# Shaping a minibinder against a Paenibacillus ATPase

Target, an ATPase from Paenibacillus: MDEVEKGLYDWIDSLKTEHDKIMELANEKCIEIAVLEGRRKVASAAVDEIKDDVLREKFYNKFIRDVSEAIDKASDELIDLRAARKELKTHLSAIESAMKSSSYSKAP

Starting binder: SDEEDELELQILYLYLRRLTRKVREALEAGDPEEARAYLERYAKALVEFVEVAPQLPDPEAHREYIREFANAYPELKARV

Modelled complex:
Amino acid sequence: MDEVEKGLYDWIDSLKTEHDKIMELANEKCIEIAVLEGRRKVASAAVDEIKDDVLREKFYNKFIRDVSEAIDKASDELIDLRAARKELKTHLSAIESAMKSSSYSKAP
Amino acid sequence: SDEEDELELQILYLYLRRLTRKVREALEAGDPEEARAYLERYAKALVEFVEVAPQLPDPEAHREYIREFANAYPELKARV
């Protein structure tokens, strides 16, 4: 294999590996958010069962408000991962297109 | 790929749910300008969701999500 050609394919493979890693991280973040949403849903039903106003307010702050803030933080991180994945995908698509244009003998 | 499209759909689904909550919270706080800002982002995200969902192998499962969010949008807009 030509040393230049090997270097190009190694570079593309490294970018694909990075894309796979971002996909994995984004999927993990989606699961995290889904779990927090489920907890918030249960907590929202449970808060109505608490008769004491002081205890009900403490429950709300801990299991609804704080959980909503955690969802917001995780959601912002997911938005960043989404942007990073899309940018990398755009870069990969352009690079692979340029490689096909330069690989004259491989085209049918 | 289907995997990339599935991830995109899940991200948009979670984002739409978050935006629904944000609109409602802004209305409860008496901040209609903030509610309008979130609702505008909701509408944009919904367009993206509708564009991705038909590309997946099981479009019937995703039509239920489209119906959920499309029904919610007029209700939120009327309150804002």
């Amino acid at each position: 294999m030509d040393e230049v050609e090997k270097g190009l394919y190694d570079w593309i493979d490294s970018l694909k590996t990075e894309h796979d890693k971002i996909m994995e991280l984004a999927n993990e973040k989606c699961i995290e958010i889904a779990v927090l949403e489920g907890r918030r849903k249960v907590a929202s039903a449970a808060v109505d069962e608490i008769k004491d106003d002081v205890l009900r307010e403490k429950f709300y702050n801990k299991f609804i408000r704080d959980v909503s803030e955690a969802i917001d933080k995780a959601s912002d991180e997911l938005i960043d991962l989404r942007a990073a994945r899309k940018e990398l995908k755009t870069h990969l698509s352009a690079i692979e297109s340029a490689m096909k244009s330069s690989s004259y003998s491989k085209a049918p | 790929s289907d995997e990339e499209d599935e991830l995109e759909l899940q991200i948009l689904y979670l984002y739409l749910r978050r935006l629904t909550r944000k609109v409602r919270e802004a209305l409860e706080a008496g901040d209609p300008e903030e509610a309008r800002a979130y609702l505008e982002r909701y509408a944009k995200a919904l367009v993206e969701f509708v564009e991705v969902a038909p590309q997946l192998p099981d479009p019937e499962a995703h039509r239920e999500y489209i119906r959920e969010f499309a029904n919610a949008y007029p209700e939120l807009k009327a309150r804002v």

All structures and binding effects here come from computation, not experiment.

## The charged contacts

Problem: What follows from changing the binder's E to R at position 4, E to D at 8, R to F at 21 and E to D at 48?

Solution: Predicted binding is much weaker, with no reliable pose. The original residues form salt bridges to target R82, R85, K86, K89 and D72. Reversing, shortening or removing their charged groups probably disrupts this pairing.

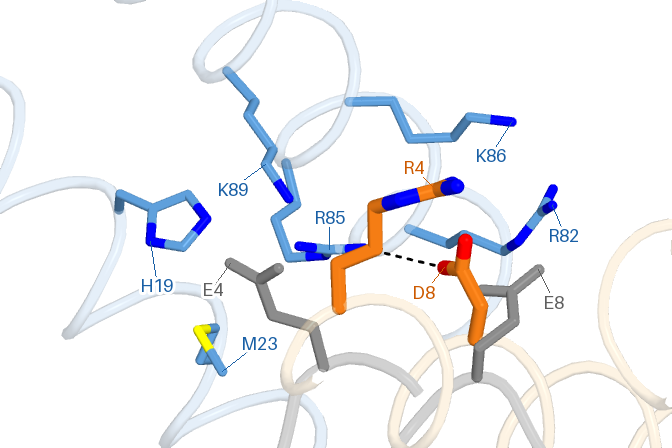
E to R at 4 and E to D at 8 near target R82, R85, K86 and K89, with old side chains gray, new ones orange and target residues blue. Only one of the repeated predictions is pictured each time, with dashes for its possible hydrogen bonds; some don't hold up in repeat predictions, and the text doesn't count them.

Problem: What about R to I at position 18, R to Q at 41 and E to D at 48?

Solution: These substitutions are expected to reduce affinity. R18's salt bridges to target D72 and D76 vanish, as does position 48's to R82. The binder sits differently, with I18 against target A46 and E49.

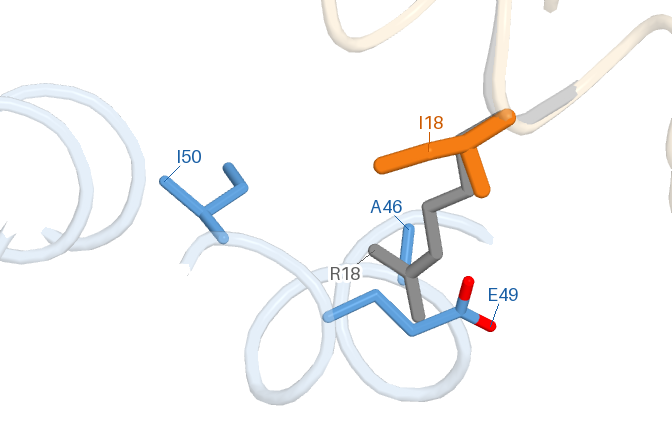
R to I at 18 near target A46, E49 and I50, with the old binder overlaid on the new pose.

## The face of the first helix

Problem: How does the binder respond to Q to W at position 10, Y to L at 15 and R to S at 24?

Solution: Predicted binding is stronger, and this variant replaces the starting design as the reference, the best so far. W10 covers target I31 as well as C30, plausibly burying more nonpolar surface. L15 only grazes target I79, which Y15 rested against, and position 24 stays out of contact.

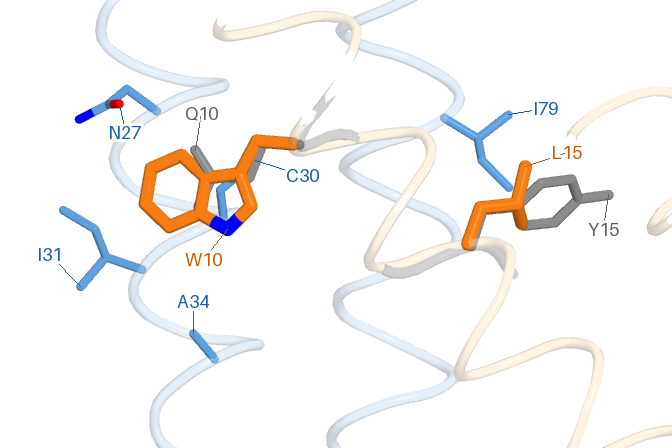
Q to W at 10 and Y to L at 15 near target C30, I31 and I79.

Problem: Is there room for E to W at position 8, I to W at 11, R to Y at 18 and K to N at 22?

Solution: Expected affinity falls sharply, and no dependable pose emerges. The charges pairing with target R82, K86, D72 and D76 are gone, and tryptophan may crowd target L78 and R82, where I11 fits.

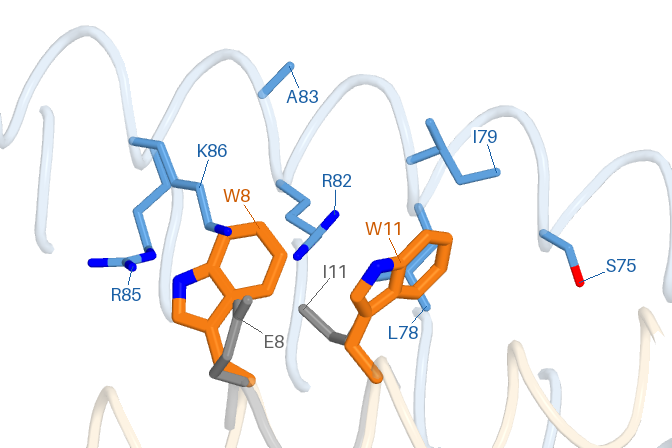
E to W at 8 and I to W at 11 near target L78, R82 and K86, overlaid on the reference pose.

Problem: What comes of L to I at positions 7 and 15, with R to D at 41?

Solution: Predicted binding is weaker. I7 keeps target M23 but loses A26, perhaps because isoleucine branches closer to the backbone. Binder E8 also loses its salt bridge to target K86, although E48 gains one.

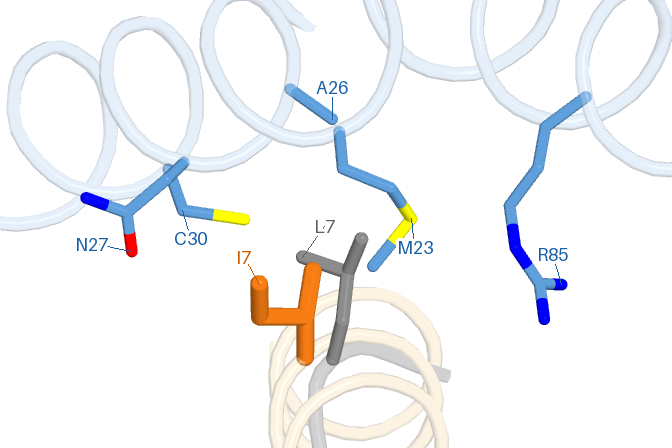
L to I at 7 near target M23 and A26.

Problem: Where do L to K at position 7, E to D at 8, L to V at 14 and E to R at 48 lead?

Solution: They are expected to reduce affinity greatly, leaving no credible pose. L7 and L14 normally cover target M23, A26, C30 and I33, a patch probably ill served by charged or smaller replacements. Binder R48 may also repel target R82.

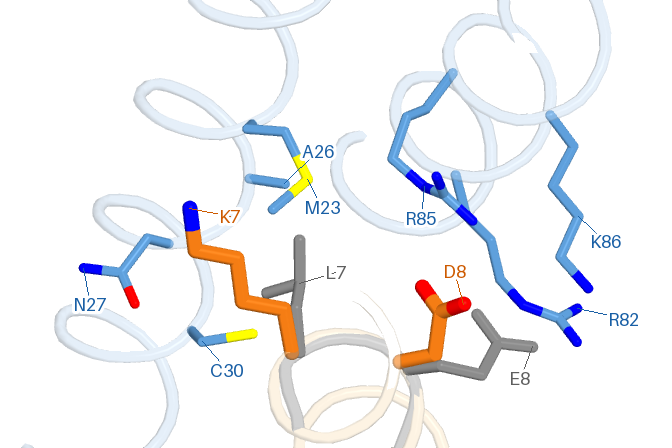
L to K at 7 and E to D at 8 near target M23, A26, R82 and K86, overlaid on the reference pose.

Problem: How do E to D at position 8, L to M at 15 and K to Y at 22 fare?

Solution: Predicted binding is far weaker. The shorter D8 reaches target R82 but no longer K86, and both positions 18 and 22 lose their salt bridges to target D72. M15's packing against target I79 apparently cannot compensate.

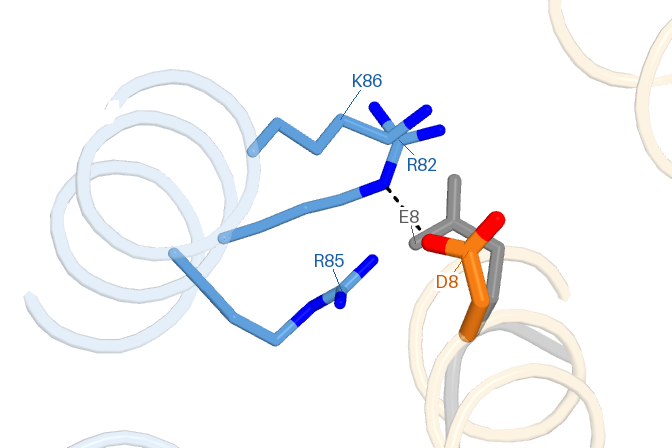
E to D at 8 near target R82, R85 and K86.

## Around target D72 and I79

Problem: What is the effect of I to T at position 11, R to N at 18, L to F at 19 and E to D at 48?

Solution: The set is expected to enhance affinity and becomes the reference. N18 trades salt bridges for a hydrogen bond to target S75, while T11 keeps target L78 and D48 keeps R82. F19 now meets target I79, and L15 settles against S75 and I79. Closer packing may outweigh the lost charge.

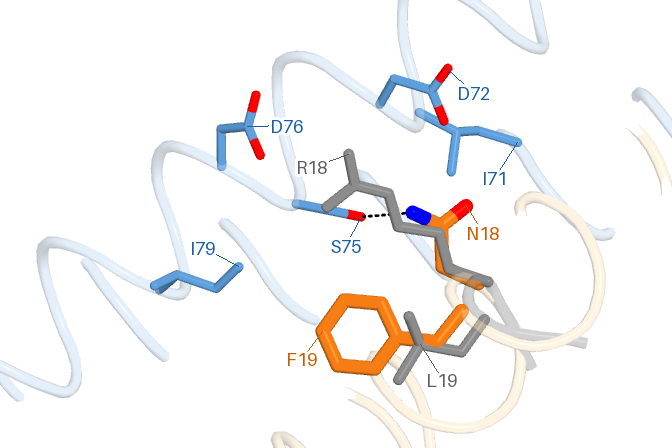
R to N at 18 and L to F at 19 near target D72, S75 and I79.

Problem: What happens with R to I at position 17, F to Y at 49 and E to R at 64?

Solution: Predicted binding is stronger, making this the reference. Position 17 gives up its salt bridge to target E37, and the other two make no lasting contact. Binder L14 gains target A34, and N18's hydrogen bond moves to target D72. These contacts do not clearly explain the gain.

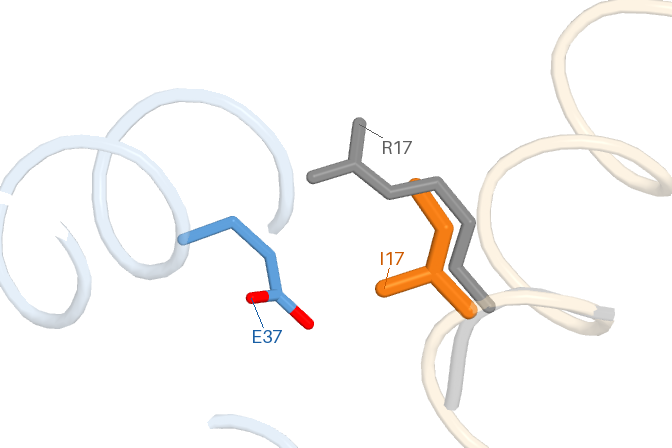
R to I at 17 near target E37.

## The patch from target M23 to A34

Problem: What do W to K at position 10, A to N at 26 and P to G at 54 bring?

Solution: Predicted binding is essentially unchanged, so the reference stays. K10 merely brushes target N27 and C30, while binder R21 gains a hydrogen bond to the backbone of target S68. W10's packing therefore seems dispensable, at least in this combination.

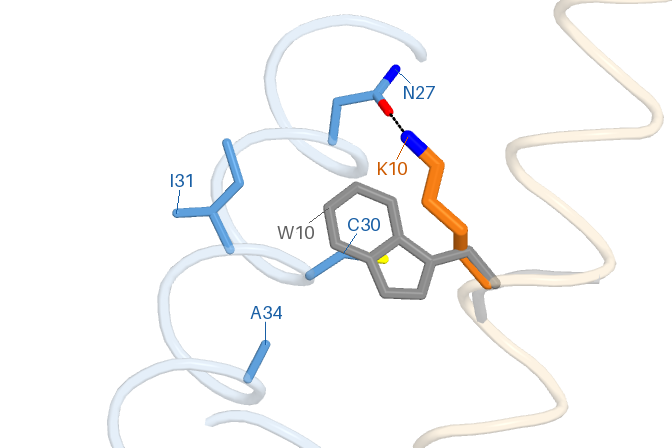
W to K at 10 near target N27, C30 and I31.

Problem: How about L to V at position 7, I to Q at 17, R to N at 21 and R to Q at 41?

Solution: Expected affinity drops. The smaller V7 holds target M23 but loses A26 and N27, and N21 gives up R21's contacts with target S68 and D72. New salt bridges from binder E4 and E8 to target R85 seem insufficient to offset this.

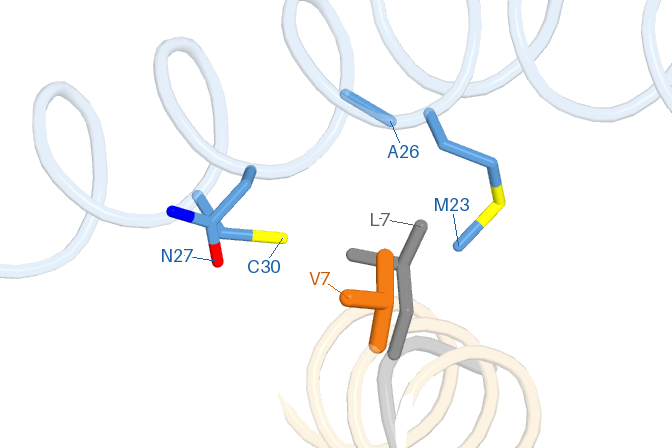
L to V at 7 near target M23, A26 and N27.

## The nonpolar center and its charged flanks

Problem: What results from E to F at position 3, E to Y at 8 and K to H at 22?

Solution: Predicted binding is much weaker, and the pose is unresolved. E3 originally lies against target M23. Tyrosine cannot reproduce E8's salt bridges to target R82 and K86, and mostly neutral histidine is probably a poor partner for target D72.

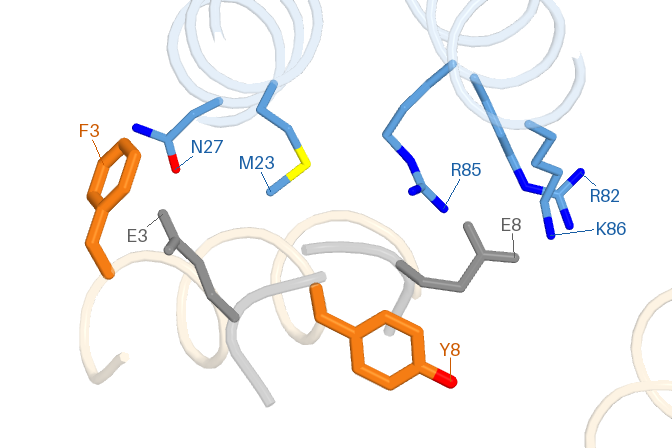
E to F at 3 and E to Y at 8 near target M23, R82 and K86, overlaid on the reference pose.

Problem: What of E to K at position 8, T to L at 11, L to Y at 14 and F to L at 19?

Solution: A large loss of affinity is predicted, with no trustworthy pose. K8 would face like charges on target R82 and K86, and Y14 may be too bulky for L14's place against target C30, I33 and A34.

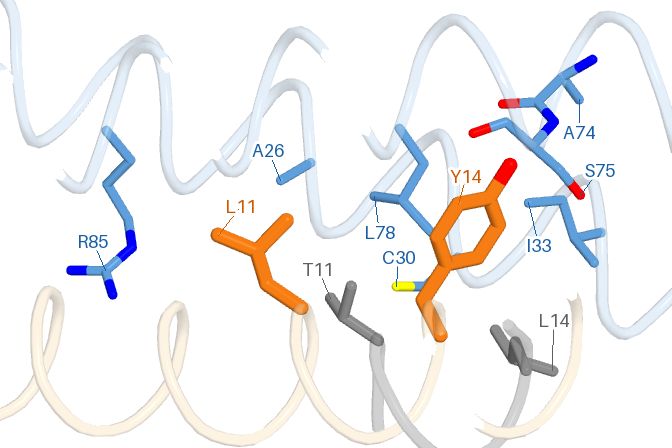
T to L at 11 and L to Y at 14 near target C30, I33 and L78, overlaid on the reference pose.

Problem: How do R to Q at position 21, R to V at 41 and D to E at 48 affect binding?

Solution: They are expected to reduce affinity sharply, and the binder finds no convincing placement. Earlier references accommodate E48, and R41 hardly reaches target I79, so losing R21's salt bridge to target D72 is a plausible but unproven cause.

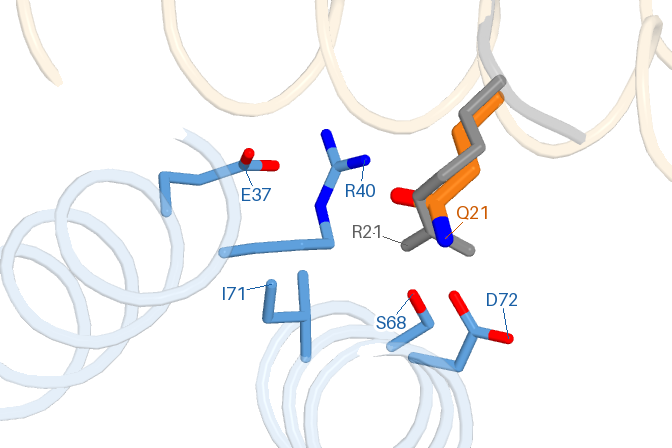
R to Q at 21 near target R40, S68 and D72, overlaid on the reference pose.

Problem: What follows L to Y at position 14, L to H at 15 and R to W at 41?

Solution: Predicted binding is far weaker, again without a reliable pose. The leucines normally nestle against target C30, I33, A34, S75 and I79, where rigid, more polar rings may fit badly.

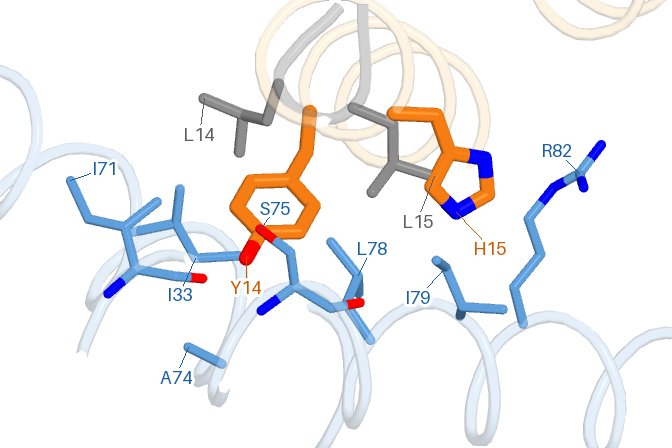
L to Y at 14 and L to H at 15 near target I33, S75 and I79, overlaid on the reference pose.

Problem: What comes of E to Q at position 3, L to Q at 14, L to A at 15 and D to N at 48?

Solution: Predicted binding weakens. The pose shifts: Q3 leaves target M23, Q14 moves to target E37 and A15 loses target I79. N48 has a hydrogen bond to target R82 in place of a salt bridge. The leucines probably help hold the helix in register.

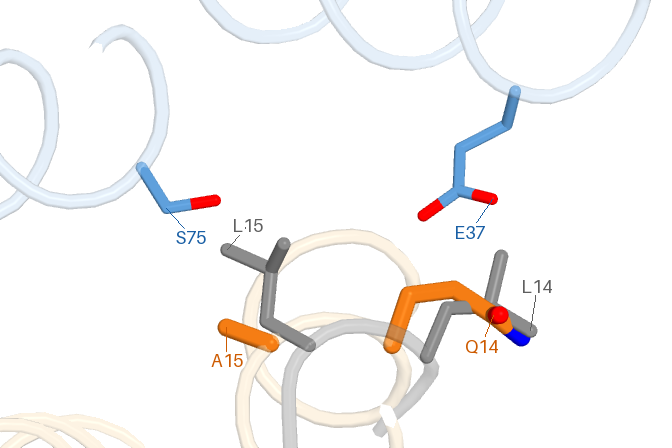
L to Q at 14 and L to A at 15 near target E37 and S75, with the old binder overlaid on the new pose.

## What the target wants

The best design carries the substitution sets at positions 10, 15 and 24; 11, 18, 19 and 48; and 17, 49 and 64. Its modelled interface is confident, and its predicted binding is far stronger than the starting design's.

Final binder: SDEEDELELWTLYLLLINFTRKVSEALEAGDPEEARAYLERYAKALVDYVEVAPQLPDPEAHRRYIREFANAYPELKARV

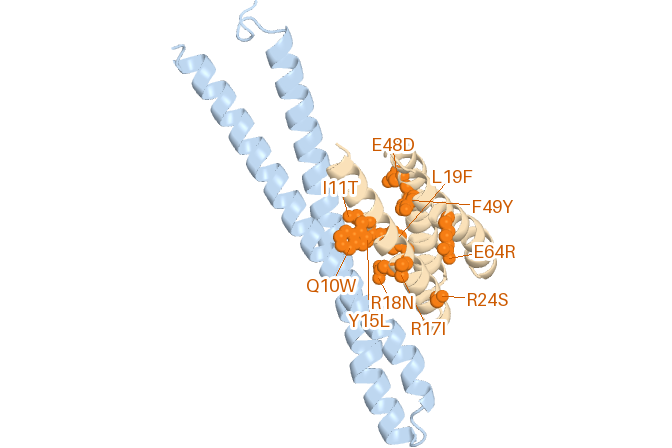
The final complex, with the target pale blue, the binder pale orange and substituted side chains as orange spheres.

Because substitutions always come in groups, their individual roles remain inferences. The predictions favor a first helix with a nonpolar center: L7 against target M23, A26 and N27, L14 against C30, I33 and A34, and L15 and F19 against I79. Small T11 suits target L78, while position 10 is more forgiving.

On the flanks, they favor binder acids facing target bases: E4 to K89, E8 to R82 and K86, and D48 to R82. Target D72 is met by binder R21, K22 and a hydrogen bond from N18.

They argue most consistently against replacing E8, since every such variant is predicted to bind far more weakly. They also disfavor trading L7 or L14 for smaller, polar or bulkier residues, and removing the positive charge at 21 or 22.